# Nanobody substitutions against a Galerina marginata lectin domain

The surface in question spans several strands and neighboring loops of a ricin B lectin domain-containing protein from Galerina marginata, mixing nonpolar, polar and acidic side chains. All complexes here are computer models, and all binding outcomes are predictions drawn from them.

Target sequence: MSLAPGIYLIRNRKTGFYIVPNNKTSSGDLVTTIKIGDQVPKEAKLTVSVDRTGVYTIESDSNLSVADSGKTDKNGKRYLEWQEGDYQWSIKAASTGLWNIKLVNDPKFAADNFTIGRNVILVENGDASETRWEFVSSG

Starting nanobody: QVQLVESGGGLVQVGGSLRLSCVVSGSTLYNGKIGWYRQAPGKRREMVADIKSYSIITYAGSVKGRFTISRDNAKKTSYLQMNNVKPEDTGVYYCRLKRFFAYWGQGTQVTVSS

Predicted complex (target, then binder):
Amino acid sequence: MSLAPGIYLIRNRKTGFYIVPNNKTSSGDLVTTIKIGDQVPKEAKLTVSVDRTGVYTIESDSNLSVADSGKTDKNGKRYLEWQEGDYQWSIKAASTGLWNIKLVNDPKFAADNFTIGRNVILVENGDASETRWEFVSSG
Amino acid sequence: QVQLVESGGGLVQVGGSLRLSCVVSGSTLYNGKIGWYRQAPGKRREMVADIKSYSIITYAGSVKGRFTISRDNAKKTSYLQMNNVKPEDTGVYYCRLKRFFAYWGQGTQVTVSS
């Protein structure tokens, strides 16, 4: 019941939106979600890697990683950024075909912030549907 | 099994140069990202540079302009050229190969002395 490493589209259960950088994404930019139509942009294909301790990274084709920014916005929401380097995640099955993306040593879960800015935030409740992600094989 | 072996570490004077090598066995480098990381005593292991392709290279801000990462896929080798070294460059330098799985070498010690 572990996620195999590979190339994935990462889609939120609640919104159906995907984590996608664009071709102008730079280090420090927000991790956002967007709706994808019938044509899947190449940037939506994210590389999910795992080390021997079972810890994951999620990277764009331009070598940026999904990262905890360590910052909160003015609404108190801790948010994710695209950053250079590797950033570690715990990815665990939440239910059949659905996964939580969680900080390794902290009970904070990536969630689609569907009502504000279309960005990904960290929340403490891993049971909500916005914390459930589908990893759609794209390899 | 995949193995990474670093070499070329040692003692170097402030302002001097040193070239580290990482030889990979048991895997091709093709489609792999090679990274160099370092760890000073009492500090976390930090990225120094990585190279995803011959043209996609990232450096830590503290080494930009002084260090150069390269790779030779035919020889299954990555190099880290360290120029104008500073005392804060002291540490154990680790090579890392990341394809779908990540592999680490055992490390090579670099000591910068005045």
């Amino acid at each position: 019941m572990s996620l195999a490493p590979g190339i994935y589209l990462i889609r939120n259960r609640k919104t159906g939106f995907y984590i996608v950088p664009n071709n102008k994404t730079s280090s420090g930019d927000l991790v956002t979600t967007i709706k994808i139509g019938d044509q899947v942009p190449k940037e939506a294909k994210l590389t999910v890697s795992v080390d021997r301790t079972g810890v994951y990274t999620i990277e764009s084709d331009s070598n940026l990683s999904v990262a905890d920014s360590g910052k909160t916005d003015k609404n108190g929401k801790r948010y994710l950024e695209w950053q250079e380097g590797d950033y570690q995640w715990s990815i665990k099955a939440a239910s059949t075909g659905l996964w939580n993306i969680k900080l390794v040593n902290d009970p904070k879960f990536a969630a689609d912030n569907f009502t504000i800015g279309r960005n990904v935030i960290l929340v403490e409740n891993g049971d909500a549907s916005e914390t459930r992600w589908e990893f759609v094989s794209s390899g | 099994q995949v193995q990474l072996v670093e070499s070329g570490g040692g003692l170097v004077q402030v302002g001097g140069s040193l070239r580290l090598s990482c030889v990979v066995s048991g895997s091709t480098l093709y489609n792999g990202k090679i990274g160099w990381y370092r760890q000073a005593p009492g500090k976390r292991r930090e990225m120094v540079a990585d190279i995803k392709s011959y043209s996609i290279i990232t450096y830590a801000g503290s080494v930009k302009g002084r260090f150069t990462i390269s790779r030779d896929n035919a020889k299954k080798t990555s190099y880290l050229q360290m120029n104008n070294v500073k005392p804060e460059d002291t540490g154990v330098y680790y090579c890392r190969l990341k394809r779908f799985f990540a592999y680490w070498g055992q490390g090579t010690q670099v000591t910068v002395s005045s």

Numbering is sequential along each chain, not by an antibody scheme. Every substitution is in the nanobody, and each mutant is built on and compared with the template, the best design so far.

## Phenylalanine 101 to proline

Problem: What happens when phenylalanine 101, in CDR3, becomes proline?

Solution: The substitution is predicted to destabilize the complex. Phe101 rests against target Pro5 and Val50, whereas the mutant has no reliable pose. Proline removes the aromatic ring and constrains the backbone, and either could matter.

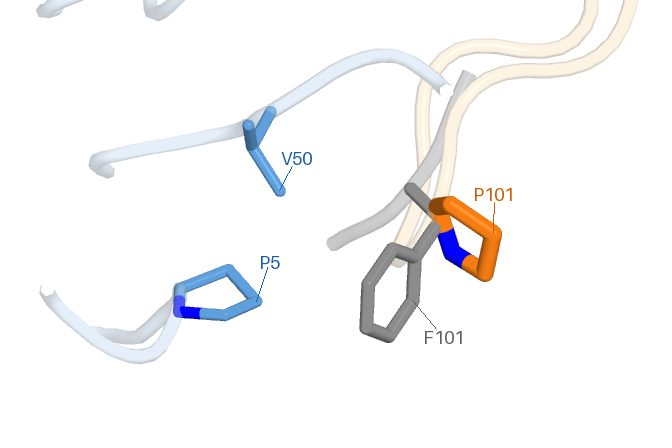
Phenylalanine 101 to proline, overlaid on the template's pose near target Pro5 and Val50, with the old side chain gray, the new orange and target residues blue. These views use one predicted model apiece and draw its polar contacts as dashes; a bond that most other predictions lack is treated as absent in the text.

## Phenylalanine 100 to tryptophan

Problem: How does changing CDR3's phenylalanine 100 to tryptophan affect binding?

Solution: Affinity is expected to fall. Phe100 lies against target Pro5, Gly6, Ile7 and Thr47, and its backbone hydrogen-bonds to that of target Val50. The mutant cannot be placed confidently, perhaps because the larger ring fits poorly.

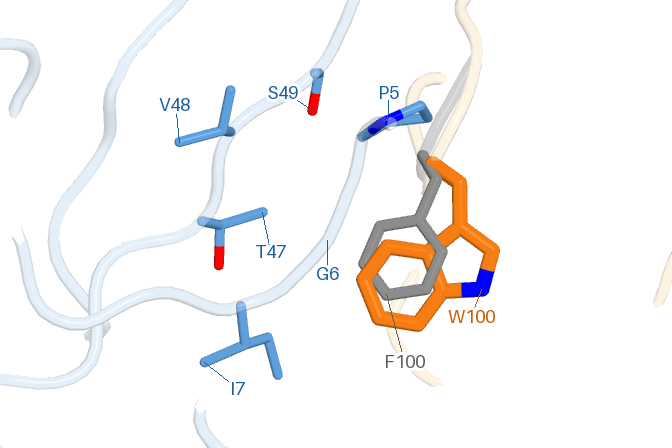
Phenylalanine 100 to tryptophan, near target Pro5, Gly6, Ile7 and Thr47.

## Lysine 98 to histidine

Problem: What follows from changing lysine 98 to histidine in CDR3?

Solution: A predicted loss. Lys98 forms salt bridges with target Glu59 and Asp86, hydrogen-bonds to Thr57 and touches Ser49. The mutant's pose is uncertain, but shorter, mostly neutral histidine probably cannot serve those carboxylates.

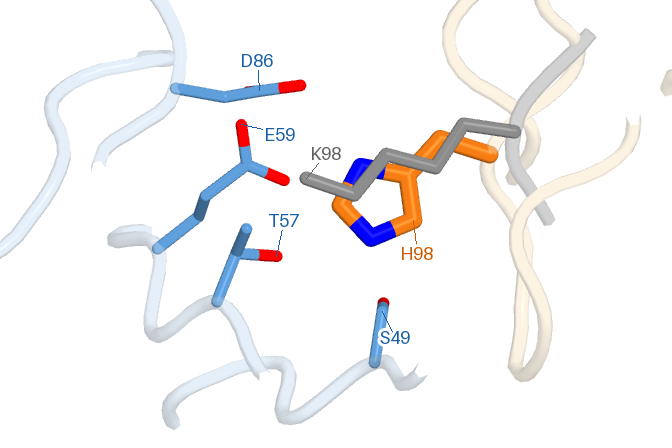
Lysine 98 to histidine, beside target Ser49, Thr57, Glu59 and Asp86.

## Arginine 96 to proline, phenylalanine 100 to tyrosine

Problem: In CDR3, what comes of pairing arginine 96 to proline with phenylalanine 100 to tyrosine?

Solution: The pair is expected to reduce affinity, and no dependable pose emerges. Proline cannot reproduce Arg96's salt bridge with target Asp86, while tyrosine adds a hydroxyl to a ring near target Pro5. Their effects cannot be separated.

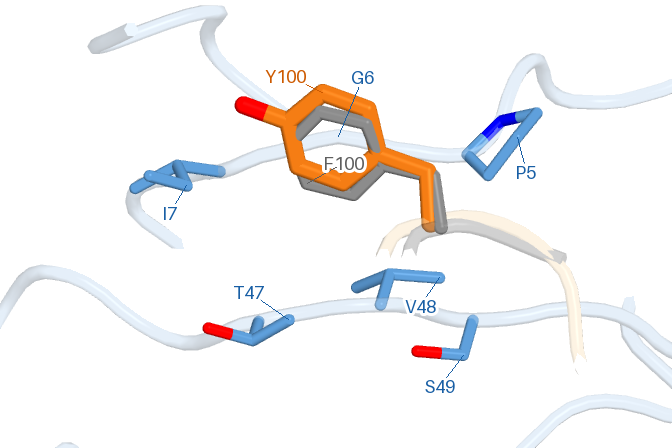
Phenylalanine 100 to tyrosine, near target Pro5, Gly6, Ile7 and Thr47.

## Aspartate 50 to threonine, alanine 102 to isoleucine

Problem: What results from aspartate 50 to threonine in CDR2, together with alanine 102 to isoleucine in CDR3?

Solution: A predicted gain, making this the template. Ile102 keeps the backbone hydrogen bond to target Val50 and extends its packing from Asp51 to Ser49 and Val50. The binder's Thr50 loses aspartate's hydrogen bond to target Asn63 but removes a negative charge facing an acidic surface. Either substitution could be responsible.

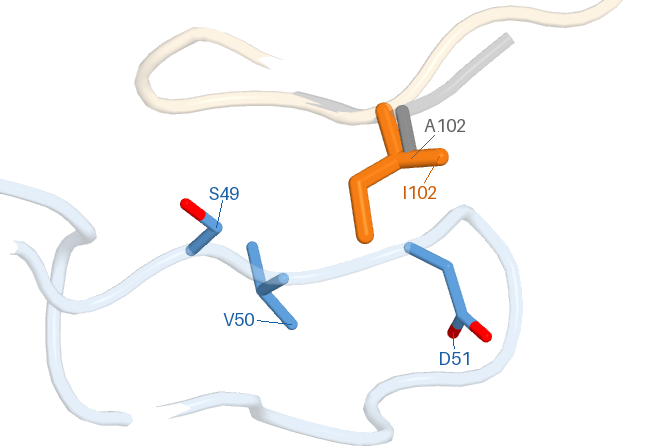
Alanine 102 to isoleucine, beside target Ser49, Val50 and Asp51.

## Phenylalanine 101 to leucine

Problem: How does phenylalanine 101 to leucine, in CDR3, fare?

Solution: It is predicted to destabilize the complex. Leucine only grazes target Pro5 and Val50, which the ring covers, suggesting that nonpolar character alone is insufficient.

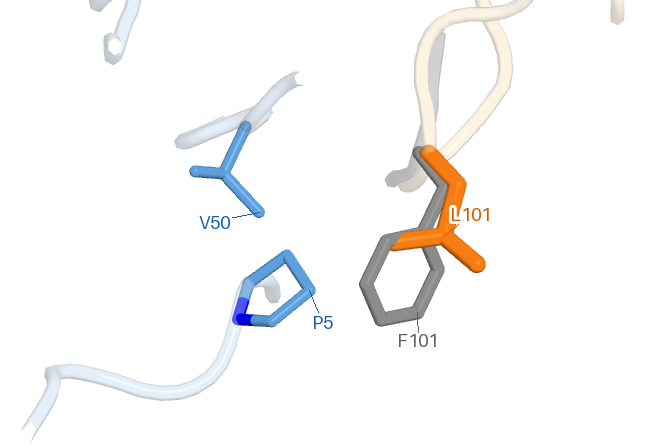
Phenylalanine 101 to leucine, near target Pro5 and Val50.

## Threonine 58 to leucine, isoleucine 102 to lysine

Problem: What happens with threonine 58 to leucine in CDR2 plus isoleucine 102 to lysine in CDR3?

Solution: Affinity is expected to drop sharply. In the template, Thr58 just brushes target Asn63 and Glu84, while Ile102 sits against Ser49, Val50 and Asp51. Lysine might spoil that packing or leucine might crowd its neighbors; without a trustworthy pose, the cause stays open.

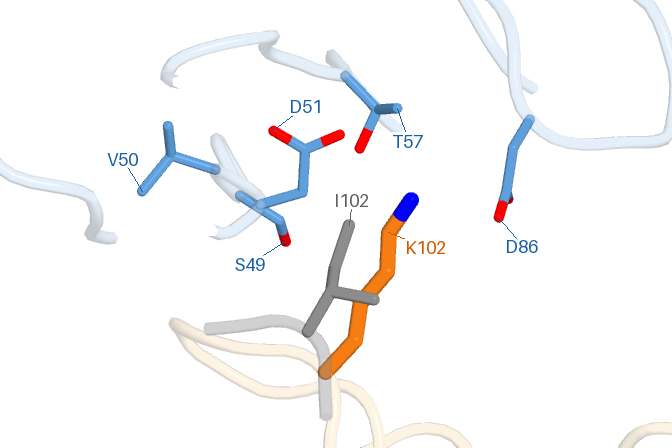
Isoleucine 102 to lysine, with target Ser49, Val50, Asp51, Thr57 and Asp86.

## Lysine 98 to tyrosine

Problem: What is the effect of lysine 98 to tyrosine in CDR3?

Solution: A large predicted loss, with no reliable pose. Like histidine, tyrosine lacks the flexible, charged arm that reaches target Glu59 and Asp86, which likely explains both results.

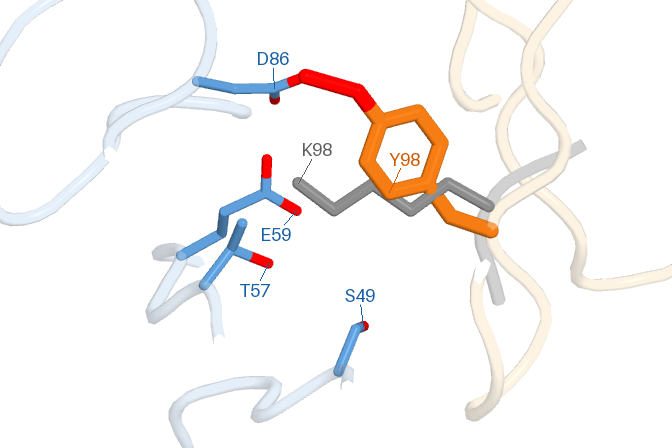
Lysine 98 to tyrosine, beside target Ser49, Thr57, Glu59 and Asp86.

## Lysine 52 to asparagine

Problem: How does the complex respond to lysine 52 to asparagine in CDR2?

Solution: The substitution is predicted to stabilize it and is carried forward. Position 52's hydrogen bond moves from the backbone of target Ser60 to that of Asp61, and packing on Asn63 persists. The shorter side chain may let CDR2 settle closer: binder Tyr54 and Ile56 now meet target Asp61 and Ser62, respectively, and binder Thr50 hydrogen-bonds to Asn63.

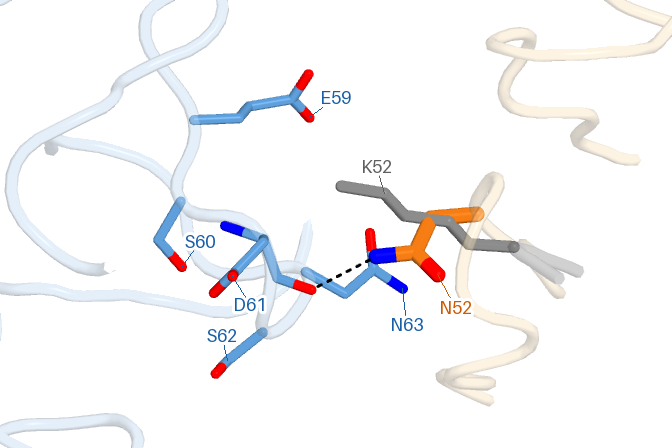
Lysine 52 to asparagine, beside target Glu59 through Asn63.

## Phenylalanine 100 to isoleucine, phenylalanine 101 to tyrosine

Problem: What if CDR3 takes both phenylalanine 100 to isoleucine and phenylalanine 101 to tyrosine?

Solution: The pair is predicted to destabilize the complex greatly, leaving its pose uncertain. Both original rings lie against target Pro5. Losing one and adding a hydroxyl to the other may disrupt that fit, though neither substitution is isolated.

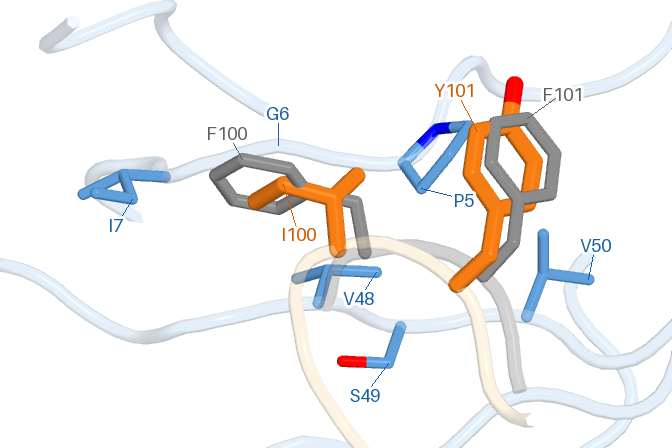
Phenylalanine 100 to isoleucine and phenylalanine 101 to tyrosine, near target Pro5, Gly6, Ile7 and Val50.

## Threonine 58 to valine

Problem: What does threonine 58 to valine do in CDR2?

Solution: It is expected to enhance affinity, and the mutant becomes the template. Valine gives up the hydrogen bond threonine now makes to target Asn63, but nestles against both Asn63 and Glu84. Binder Lys33 also gains packing on Asn63. A compact shape apparently matters more here than the hydroxyl.

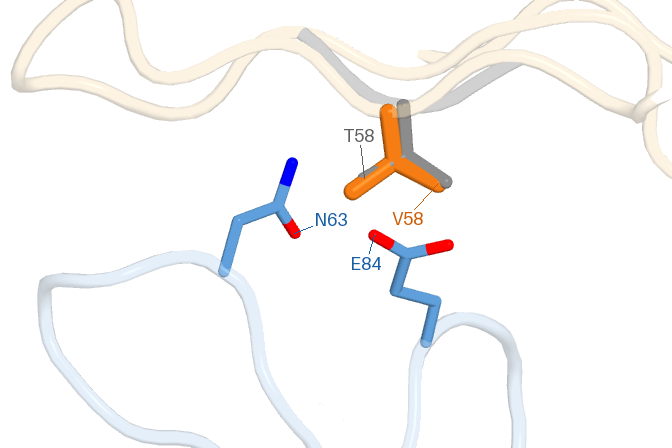
Threonine 58 to valine, beside target Asn63 and Glu84.

## Asparagine 52 to arginine, phenylalanine 100 to tyrosine

Problem: How do asparagine 52 to arginine in CDR2 and phenylalanine 100 to tyrosine in CDR3 fare together?

Solution: The predicted loss is large. Arg52 still touches target Asn63 but lacks the hydrogen bond to Asp61's backbone, and binder Thr50 and Lys33 lose contacts with Asn63. Tyr100 preserves phenylalanine's contacts and adds target Ile7. This points toward arginine, long and basic like the earlier lysine, without proving it responsible.

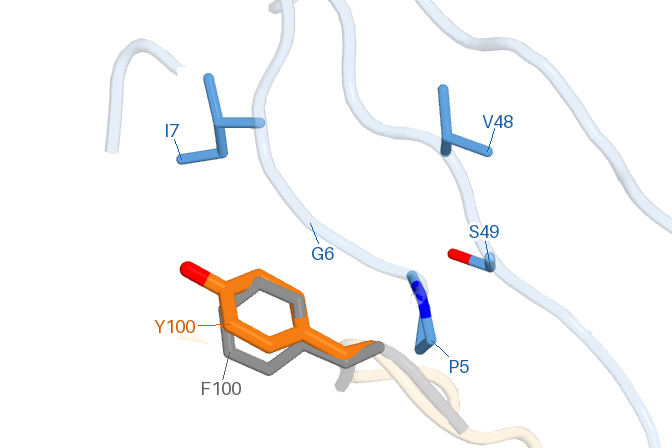
Phenylalanine 100 to tyrosine, near target Pro5, Gly6 and Ile7.

## Phenylalanine 101 to aspartate

Problem: What follows from phenylalanine 101 to aspartate in CDR3?

Solution: Affinity is expected to fall steeply. Aspartate leaves target Pro5 and scarcely reaches Val50, and binder Ile102 loses its backbone hydrogen bond to that valine. A small, charged group seems poorly suited to this nonpolar patch.

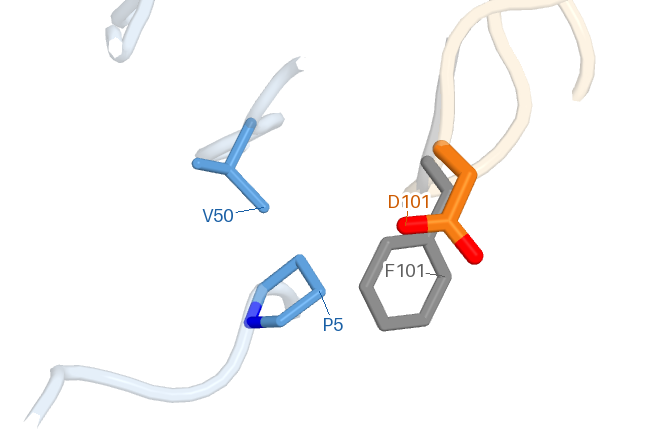
Phenylalanine 101 to aspartate, near target Pro5 and Val50.

## Threonine 50 to valine, phenylalanine 100 to tryptophan

Problem: What results when threonine 50 to valine in CDR2 accompanies phenylalanine 100 to tryptophan in CDR3?

Solution: A large predicted loss, and the mutant cannot be positioned with confidence. Valine lacks the hydroxyl that bonds to target Asn63, but tryptophan is already unfavorable alone, so valine's share is unknown.

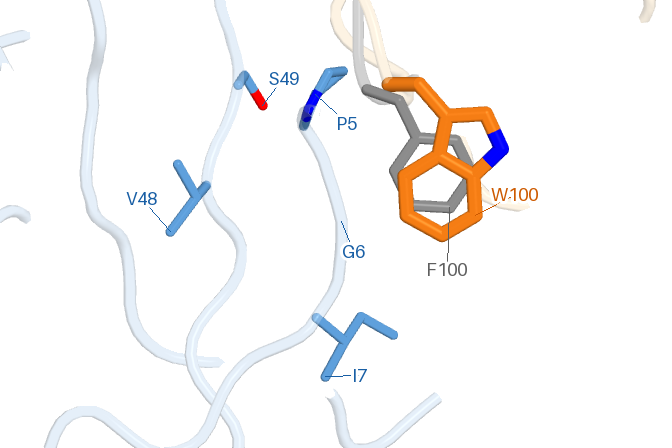
Phenylalanine 100 to tryptophan, near target Pro5, Gly6 and Ile7.

## Isoleucine 56 to arginine

Problem: How does isoleucine 56 to arginine, in CDR2, affect the complex?

Solution: It is predicted to destabilize the complex strongly. Isoleucine lies against target Ser62 and Asn63, with a backbone hydrogen bond to the latter; arginine instead bonds to Ser62's backbone. Binder Lys33 and Thr50 also lose their hydrogen bonds to Asn63, which new contacts elsewhere apparently cannot offset.

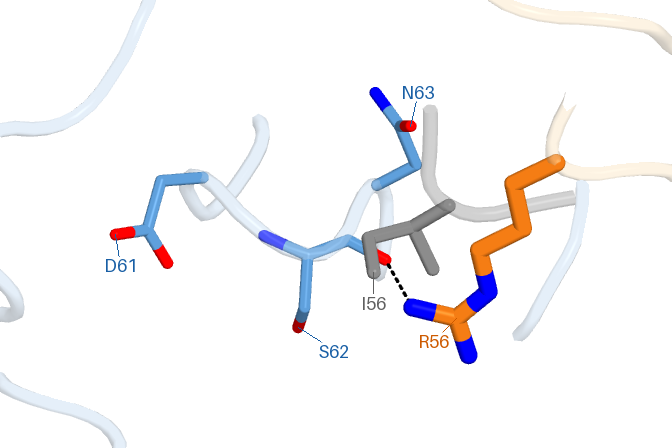
Isoleucine 56 to arginine, beside target Asp61, Ser62 and Asn63.

## Glycine 32 to phenylalanine

Problem: What comes of glycine 32 to phenylalanine in CDR1?

Solution: The substitution is expected to enhance affinity and is kept. Neither residue touches the target consistently, so direct contacts do not explain this. Phenylalanine may steady the loop: neighboring Lys33 gains a salt bridge with target Asp86, and binder Tyr54 a hydrogen bond to Asp61, although binder Tyr37 loses its bond to Asp86.

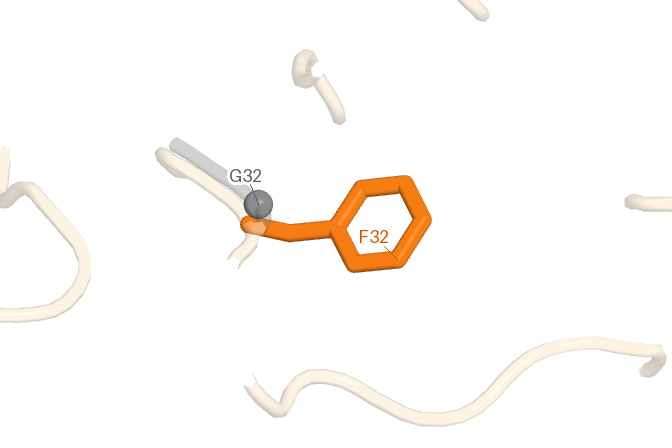
Glycine 32 to phenylalanine, with no target residue near enough to draw.

## What this target wants from a binder

The best design carries Phe32, Thr50, Asn52, Val58 and Ile102. It has a confidently modeled interface and a large predicted gain over the start.

Final nanobody: QVQLVESGGGLVQVGGSLRLSCVVSGSTLYNFKIGWYRQAPGKRREMVATINSYSIIVYAGSVKGRFTISRDNAKKTSYLQMNNVKPEDTGVYYCRLKRFFIYWGQGTQVTVSS

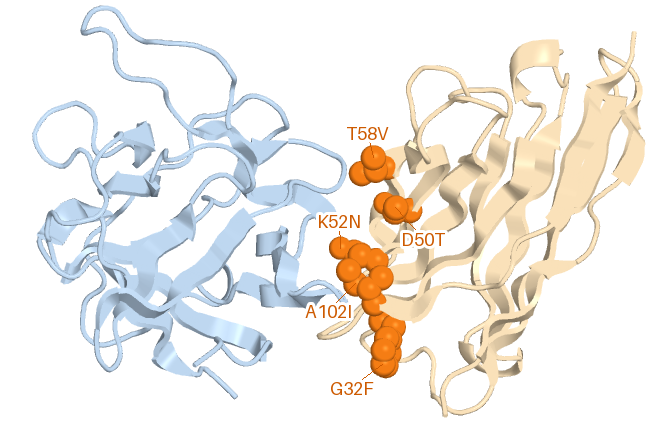
The final complex, with the target pale blue, the binder pale orange and side chains that differ from the start as orange spheres.

The predictions favor phenylalanines at binder positions 100 and 101, covering the patch around target Pro5, with a backbone hydrogen bond from position 100 to target Val50. Isoleucine at 102 accompanies a predicted gain, though only in a pair. Target Glu59 and Asp86 call for positive partners: the binder supplies Lys33, Arg96 and Lys98, with the clearest evidence for Lys98.

Around target Asp61, Ser62 and Asn63, the models prefer compact, uncharged side chains: asparagine at 52, isoleucine at 56 and valine at 58, supported by Thr50 and Tyr54. Phenylalanine at 32 seems to help indirectly.

The predictions discourage rings at 98, tryptophan at 100, smaller replacements at 101, and long basic residues at 52 or 56, even though the target surface is acidic.